User: The target is small ribosomal subunit protein bS6 from Desulfobulbaceae bacterium A2.

Target sequence: MRRYETTFILRPGLGEAQFTEVIDRTVANITDGGGSIISLQRWGMRRLAYDIGKERQGYYVHIDHAAAPAVVAEMERIFKIDDRVLRFLSIKVAERITTAQAEQEVIRVAESRLQAERRAAEEAANPRDRDDD

Starting binder: GAREQLREFARALGLDPEELLGKLRPAADKTEQDRRAILVQMAMESGARDTADPKFARYFSAEFLERLARELREDR

A model of the two together, with the target as the first chain:
């Protein structure tokens, strides 16, 4: 398997049920194809850097995963025909990852996220640029 | 530094480097997700076909984007 980061942008007006449907189908396509989910993040509603048609916002989803290239090709084929998907991009981050390595990455990524959340909370409680005036 | 590396990346994709930096500069104080969302959409819109090349993956890394954010904050 190869390691990918797939990001896709959904139409903003769909609602949580439709967002979940697309996400669950995408996850199922990966896992049914023998792949593994390393991290799934709903980045949520965001203003687009560039408008897409009339849309000024989009709902962002980010999936870090291990999959065969054919699984990614099928996932992207389905994105292309789904009117709910405005844009998508897969970035290959490694040519090779085993199932055991992907399982370790699940743990490492989760720990890294927790560490980042802890750091952000400390910075909010103790801002670095506080003047002693 | 990271700003010049991003300019080279933008040129390789056929993007205007200063337009890319201009969109990222307001996000310097925002989250990593905010910065990644901007960069990813710009790559989507550029028509980049070979973002599966591992050479491009470094520009989407948390380490690179955090260095870039620091430089952009210092530049303001």
């Amino acid at each position: 398997m190869r390691r990918y980061e797939t990001t896709f942008i959904l139409r903003p007006g769909l609602g949580e049920a439709q967002f979940t449907e697309v996400i669950d189908r995408t996850v199922a396509n990966i896992t049914d194809g023998g792949g593994s989910i390393i991290s799934l993040q709903r980045w949520g509603m965001r203003r687009l850097a560039y408008d897409i048609g009339k849309e000024r916002q989009g709902y962002y989803v980010h999936i870090d995963h291990a999959a065969a290239p054919a699984v990614v090709a099928e996932m992207e084929r389905i994105f292309k025909i789904d009117d709910r998907v405005l844009r998508f991009l897969s970035i290959k981050v490694a040519e090779r990852i085993t199932t055991a390595q992907a399982e370790q990455e699940v743990i490492r990524v989760a720990e890294s996220r927790l560490q980042a959340e802890r750091r952000a909370a400390e910075e909010a409680a103790n801002p670095r640029d506080r003047d002693d005036d | 530094g990271a700003r010049e590396q991003l300019r080279e990346f933008a040129r390789a994709l056929g993007l205007d480097p200063e337009e890319l930096l201009g969109k990222l500069r307001p996000a310097a104080d925002k989250t990593e997700q905010d910065r990644r969302a901007i960069l990813v959409q710009m790559a989507m819109e550029s028509g980049a076909r070979d973002t599966a090349d591992p050479k491009f993956a470094r520009y989407f890394s948390a380490e690179f984007l955090e260095r870039l954010a620091r430089e952009l904050r210092e530049d303001r």

Reply: All structures and binding outcomes here are computational estimates, and none has been measured.

User: Would you expect D34P+Q41E to help this binder engage the target?

Reply: No, it should hinder engagement severely. In the starting design, our first reference, helix 3 residue D34 forms a salt bridge with target R46, while binder Q41 hydrogen-bonds to the backbone of target A49 and Y50. The mutant has no reliable modelled placement. Proline may distort the helix, and glutamate cannot donate hydrogen bonds as glutamine does, but their effects cannot be separated.

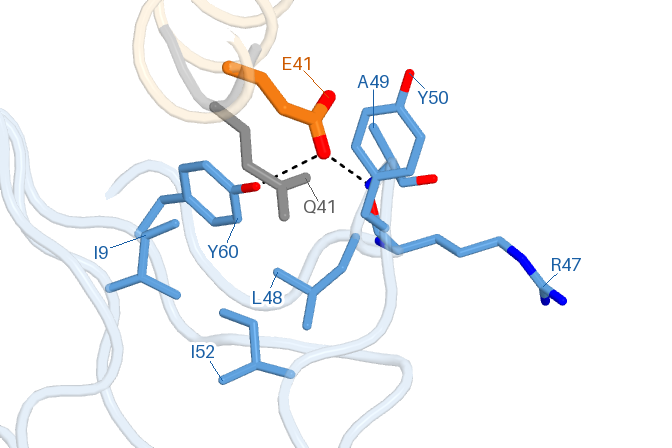
Q41E near target L48, A49 and Y50, with the old side chain gray, the new one orange and target residues blue. Here and below, any dashes link polar atoms that lie close in one sampled model; only those that persist from model to model count as bonds in the text.

User: Would M42A disrupt binding?

Reply: No, it is predicted to enhance binding, and this mutant becomes the reference. Both methionine and alanine rest against target Y50 from helix 3. Binder V40 gains contact with target L89, while binder Q41 stops packing against target A49. The smaller, helix-favoring alanine may let the helix settle more comfortably.

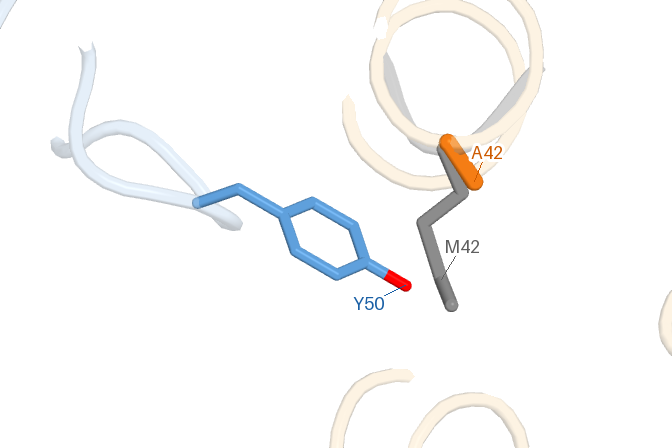
M42A beside target Y50.

User: How would you characterise the impact of A37L+F60Q on the bound state?

Reply: The modelled bound state is strongly destabilised. In helix 3, A37 lies against target W43 and Y60, whereas leucine meets R46 and Y60. In helix 4, glutamine keeps the contact of F60 with target I91 but is a more polar partner. Binder Q41 gains a hydrogen bond to target Y60, while K23 and I38 leave target A49. Crowding at 37, lost hydrophobicity at 60, or both could be responsible.

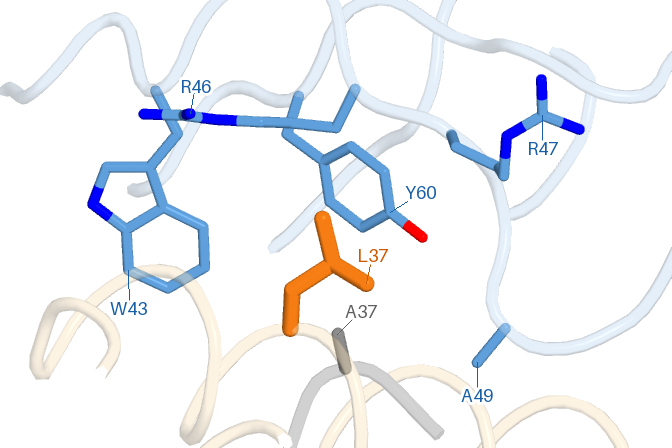
A37L among target W43, R46 and Y60.

User: Might the D34Q mutant bind more poorly?

Reply: Yes, much poorer binding is expected. Neutral glutamine loses the salt bridge to target R46 and finds no lasting partner. The binder shifts, breaking contacts of its K23, Q33 and R36 with target A49, R46 and W43, respectively. This suggests that D34 anchors the helix.

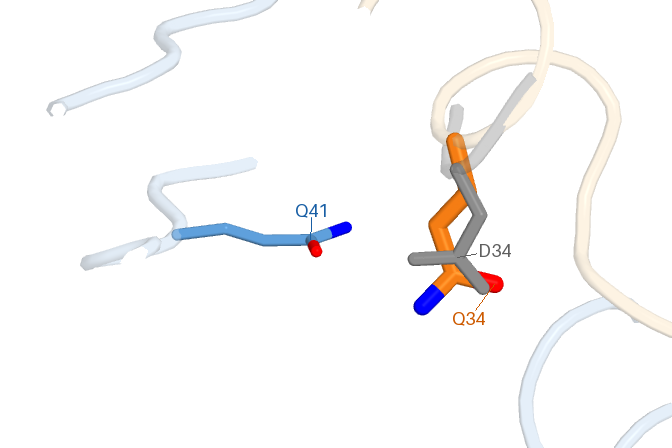
D34Q near target Q41, with the old binder superimposed on the new pose.

User: Does A37Y+M44V show enhanced affinity over the reference?

Reply: No, predicted affinity is greatly diminished, and the binder's position becomes uncertain. Tyrosine adds a large ring where A37 sits close to the target. Valine is shorter and less suited to a helix than M44, which reaches target T7, I9, R87, F88 and L89. Either mutation could do the damage.

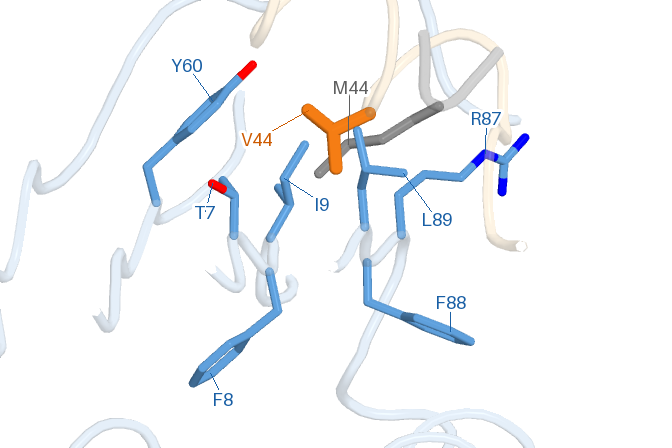
M44V facing target T7, I9, R87, F88 and L89.

User: Is R36Y better, worse or the same as the reference for binding?

Reply: Better, according to the prediction, so it is carried forward. In helix 3, R36 forms a salt bridge with target E5, hydrogen-bonds to H62 and leans on W43. Tyrosine hydrogen-bonds to both E5 and H62, and packs against H62 as well as W43. A rigid ring with a polar tip seems to suit this partly aromatic patch more than a flexible, charged chain.

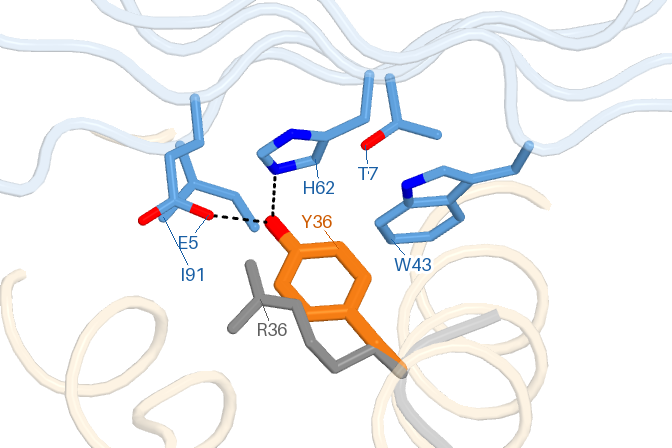
R36Y with target E5, W43 and H62.

User: Would you expect E66R to help engagement?

Reply: No, modelled engagement seems unaffected, so E66 stays. This helix 5 glutamate has no persistent target contact, and arginine only grazes target D133, probably too lightly for the charge reversal to matter.

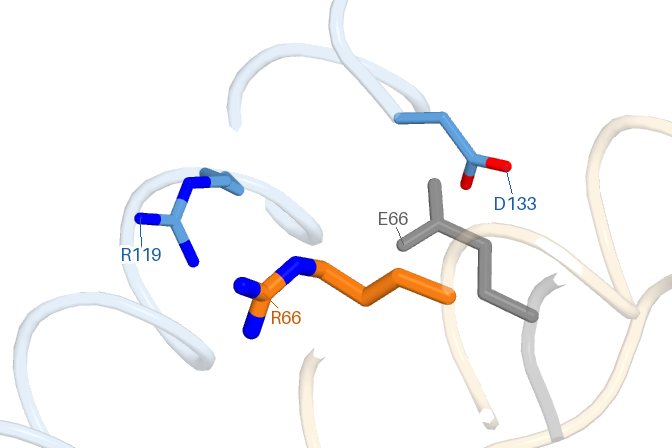
E66R with target R119 and D133.

User: Would K23F+V40R disrupt binding?

Reply: Yes, predicted binding is badly disrupted, with no dependable bound arrangement. K23, in helix 2, hydrogen-bonds to the backbone of target A49, which a phenylalanine side chain cannot do. V40, in helix 3, fits against target T7 and L89, where a long, charged arginine may be hard to bury. Neither mutation can be blamed individually.

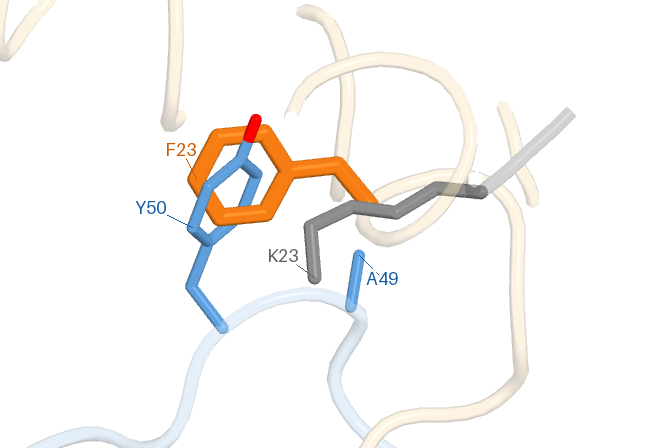
K23F near target A49 and Y50, with the mutant superimposed on the earlier design's pose.

User: What is the impact of P54V on the bound state?

Reply: It is essentially unaltered in the model, and the reference stands. P54, in helix 4, has no stable target contact in the reference. Valine touches target K92, but apparently gains little from it.

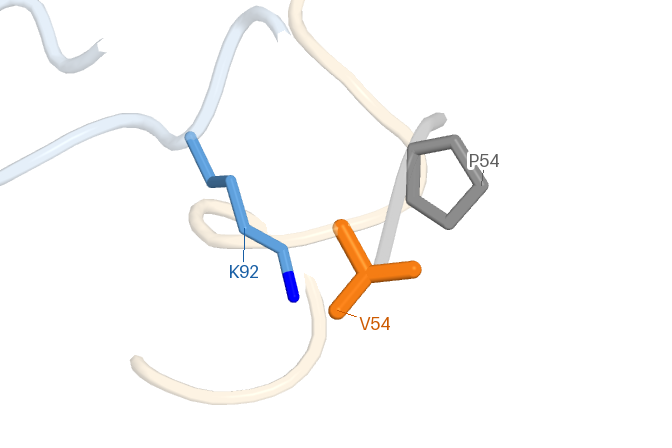
P54V beside target K92.

User: Might Q33E be expected to bind more poorly?

Reply: No, predicted binding is similar, and Q33 is kept. From helix 3, it hydrogen-bonds to the target's Q41 and R46 and rests on W43. Glutamate still rests there, but now hydrogen-bonds to W43 and forms a salt bridge with R46. The exchange of polar contacts seems to balance out.

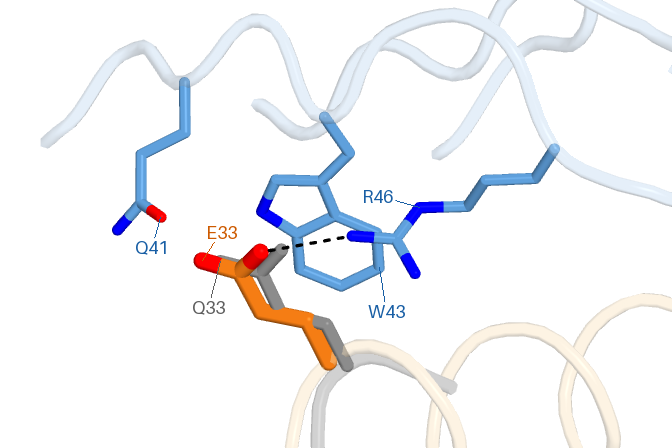
Q33E with target Q41, W43 and R46.

User: Does I38V enhance affinity over the reference?

Reply: No, computed affinity is comparable, so I38 remains. Both branched side chains reach target A49 from helix 3, suggesting that isoleucine's extra carbon is dispensable.

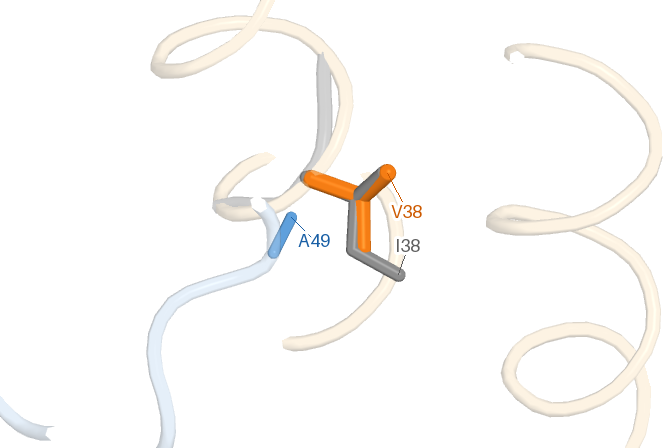
I38V beside target A49.

User: Is M44N better, worse or the same for binding?

Reply: Worse in the prediction, so M44 stays. Asparagine hydrogen-bonds to target R87 and the F88 backbone, but gives up methionine's packing on T7, I9, F88 and L89. New contacts from binder A43 and F60 to target L89, and from binder Q41 to target A49, do not compensate. Filling this largely hydrophobic site appears to matter more than adding hydrogen bonds.

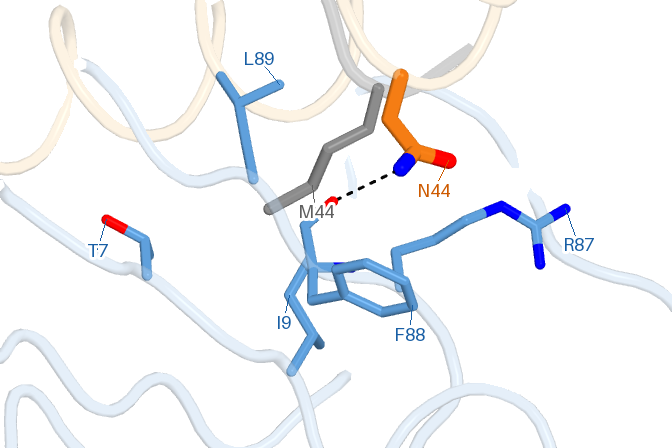
M44N among target T7, I9, R87, F88 and L89.

User: Would you expect A57D to help the binder engage?

Reply: No, predicted engagement is about the same, leaving the reference unchanged. Alanine and aspartate both touch target V93 from helix 4. The position may be exposed enough for the charge to stay in water.

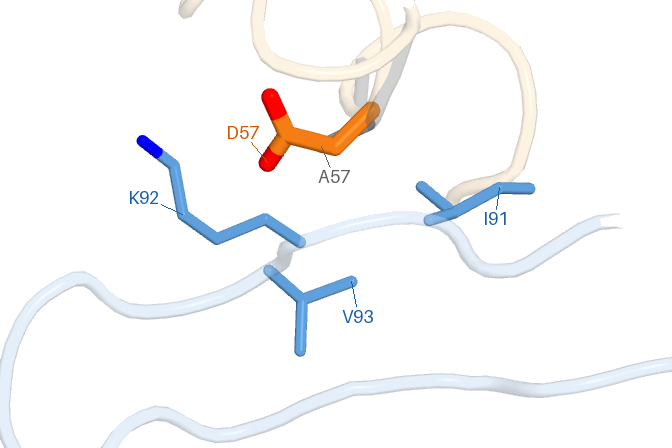
A57D near target I91, K92 and V93.

User: Would Q33M disrupt binding?

Reply: No, binding looks undisturbed in the model, and Q33 is again retained. Methionine loses the hydrogen bonds to target Q41 and R46 but keeps the contact with W43. Together with Q33E, this suggests that those bonds are optional.

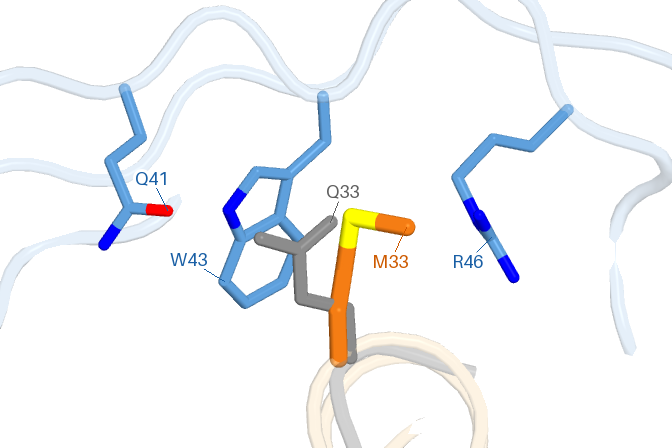
Q33M with target Q41, W43 and R46.

User: How does A52Q affect the bound state?

Reply: Its computed stability is much the same, so the reference holds. A52, in a binder loop, only brushes target K92. Glutamine packs against K92 and adds a backbone-mediated hydrogen bond, and these contacts do not explain the lack of gain.

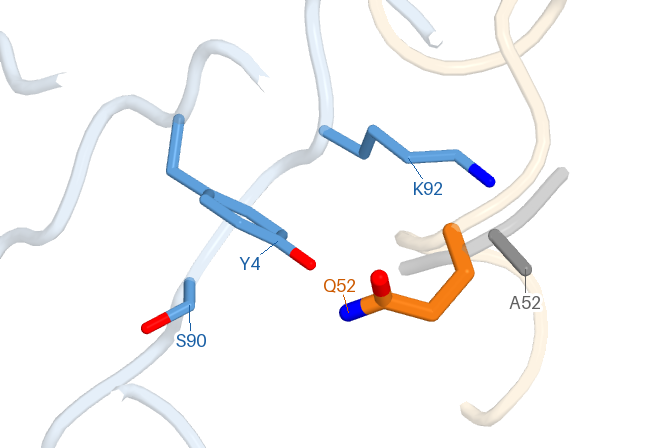
A52Q near target Y4, S90 and K92.

User: Might A52L+R58K bind more poorly?

Reply: No, it should bind better, and it becomes the reference. L52 reaches beyond alanine's light touch on target K92 to pack against L89 and I91, while its backbone hydrogen-bonds to those of S90 and K92. Binder D50 gains a salt bridge with target K80 and contact with F88, though it also nears the like-charged E76. Neither arginine nor lysine at 58, in helix 4, holds a target contact. Leucine seating the loop along the target strand is a plausible explanation, but it is not tested alone.

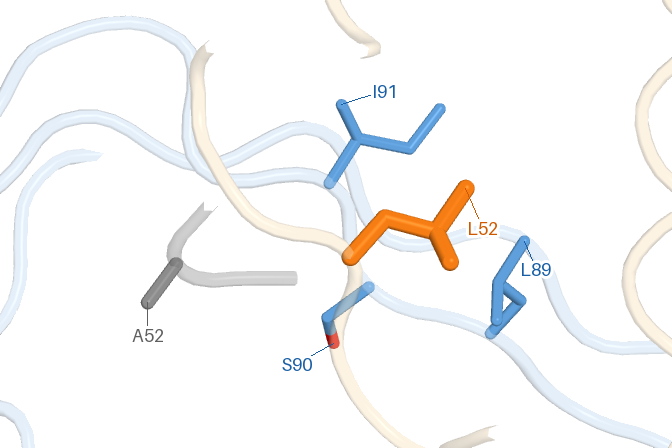
A52L with target L89, S90 and I91, with the old binder superimposed on the new pose.

User: Does E45Y show enhanced affinity over the reference?

Reply: No, predicted affinity is comparable, so E45 stays. This helix 3 glutamate packs against target Y50 and R87, forming a salt bridge with the latter. Tyrosine keeps only the Y50 contact, while binder Y36 gains packing on target E5. The salt bridge appears replaceable.

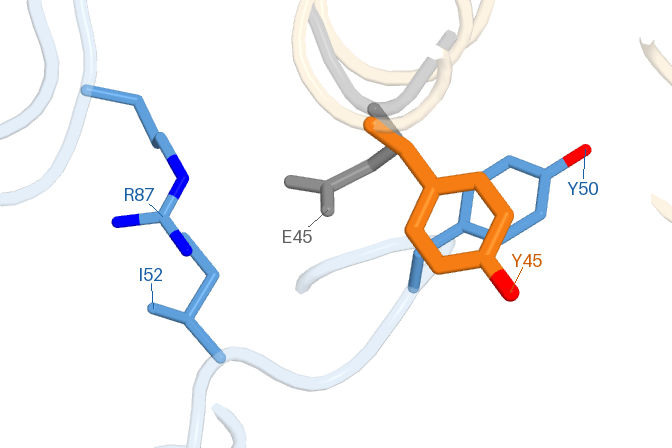
E45Y with target Y50, I52 and R87.

User: Which design is best overall, and what does this target want from a binder?

Reply: The best carries M42A+R36Y+A52L+R58K. It is predicted to bind far better than the starting design, with a confidently modelled interface.

Its sequence is: GAREQLREFARALGLDPEELLGKLRPAADKTEQDRYAILVQAAMESGARDTLDPKFAKYFSAEFLERLARELREDR

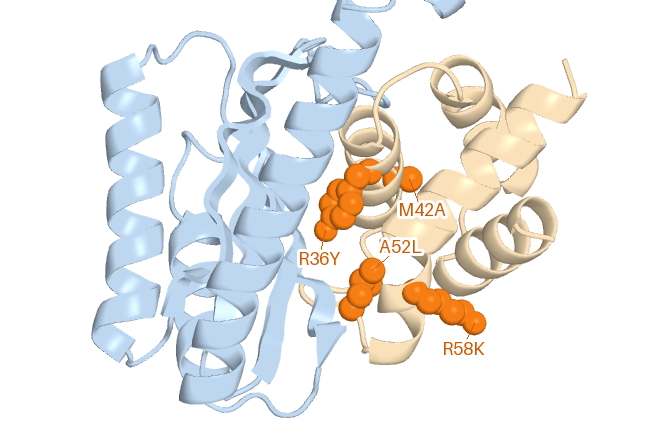
The whole final complex, with the target pale blue, the binder pale orange and side chains that differ from the start as orange spheres.

The predictions favor an interface built around binder helix 3. It needs a negative charge at 34 for target R46, a hydrogen-bonding aromatic at 36 for target E5, W43 and H62, and a long hydrophobic side chain at 44 for the patch around target I9 and L89. Alanine is preferred to methionine at 42, beside target Y50. Leucine at 52, favored alongside K58, extends the interface along target L89 to K92.

The best design also keeps small A37, nonpolar V40 and F60, and the hydrogen bonds from its K23 and Q41 to the target's A49–Y50 loop. These positions are only mutated in pairs, so their individual importance is uncertain. Binder positions 33, 38, 45, 54, 57 and 66 tolerate the substitutions tried without predicted gain.

The predictions argue against neutralising D34 or putting a short polar residue at 44 and, more tentatively, against proline within helix 3 or bulky side chains at 37 and 40.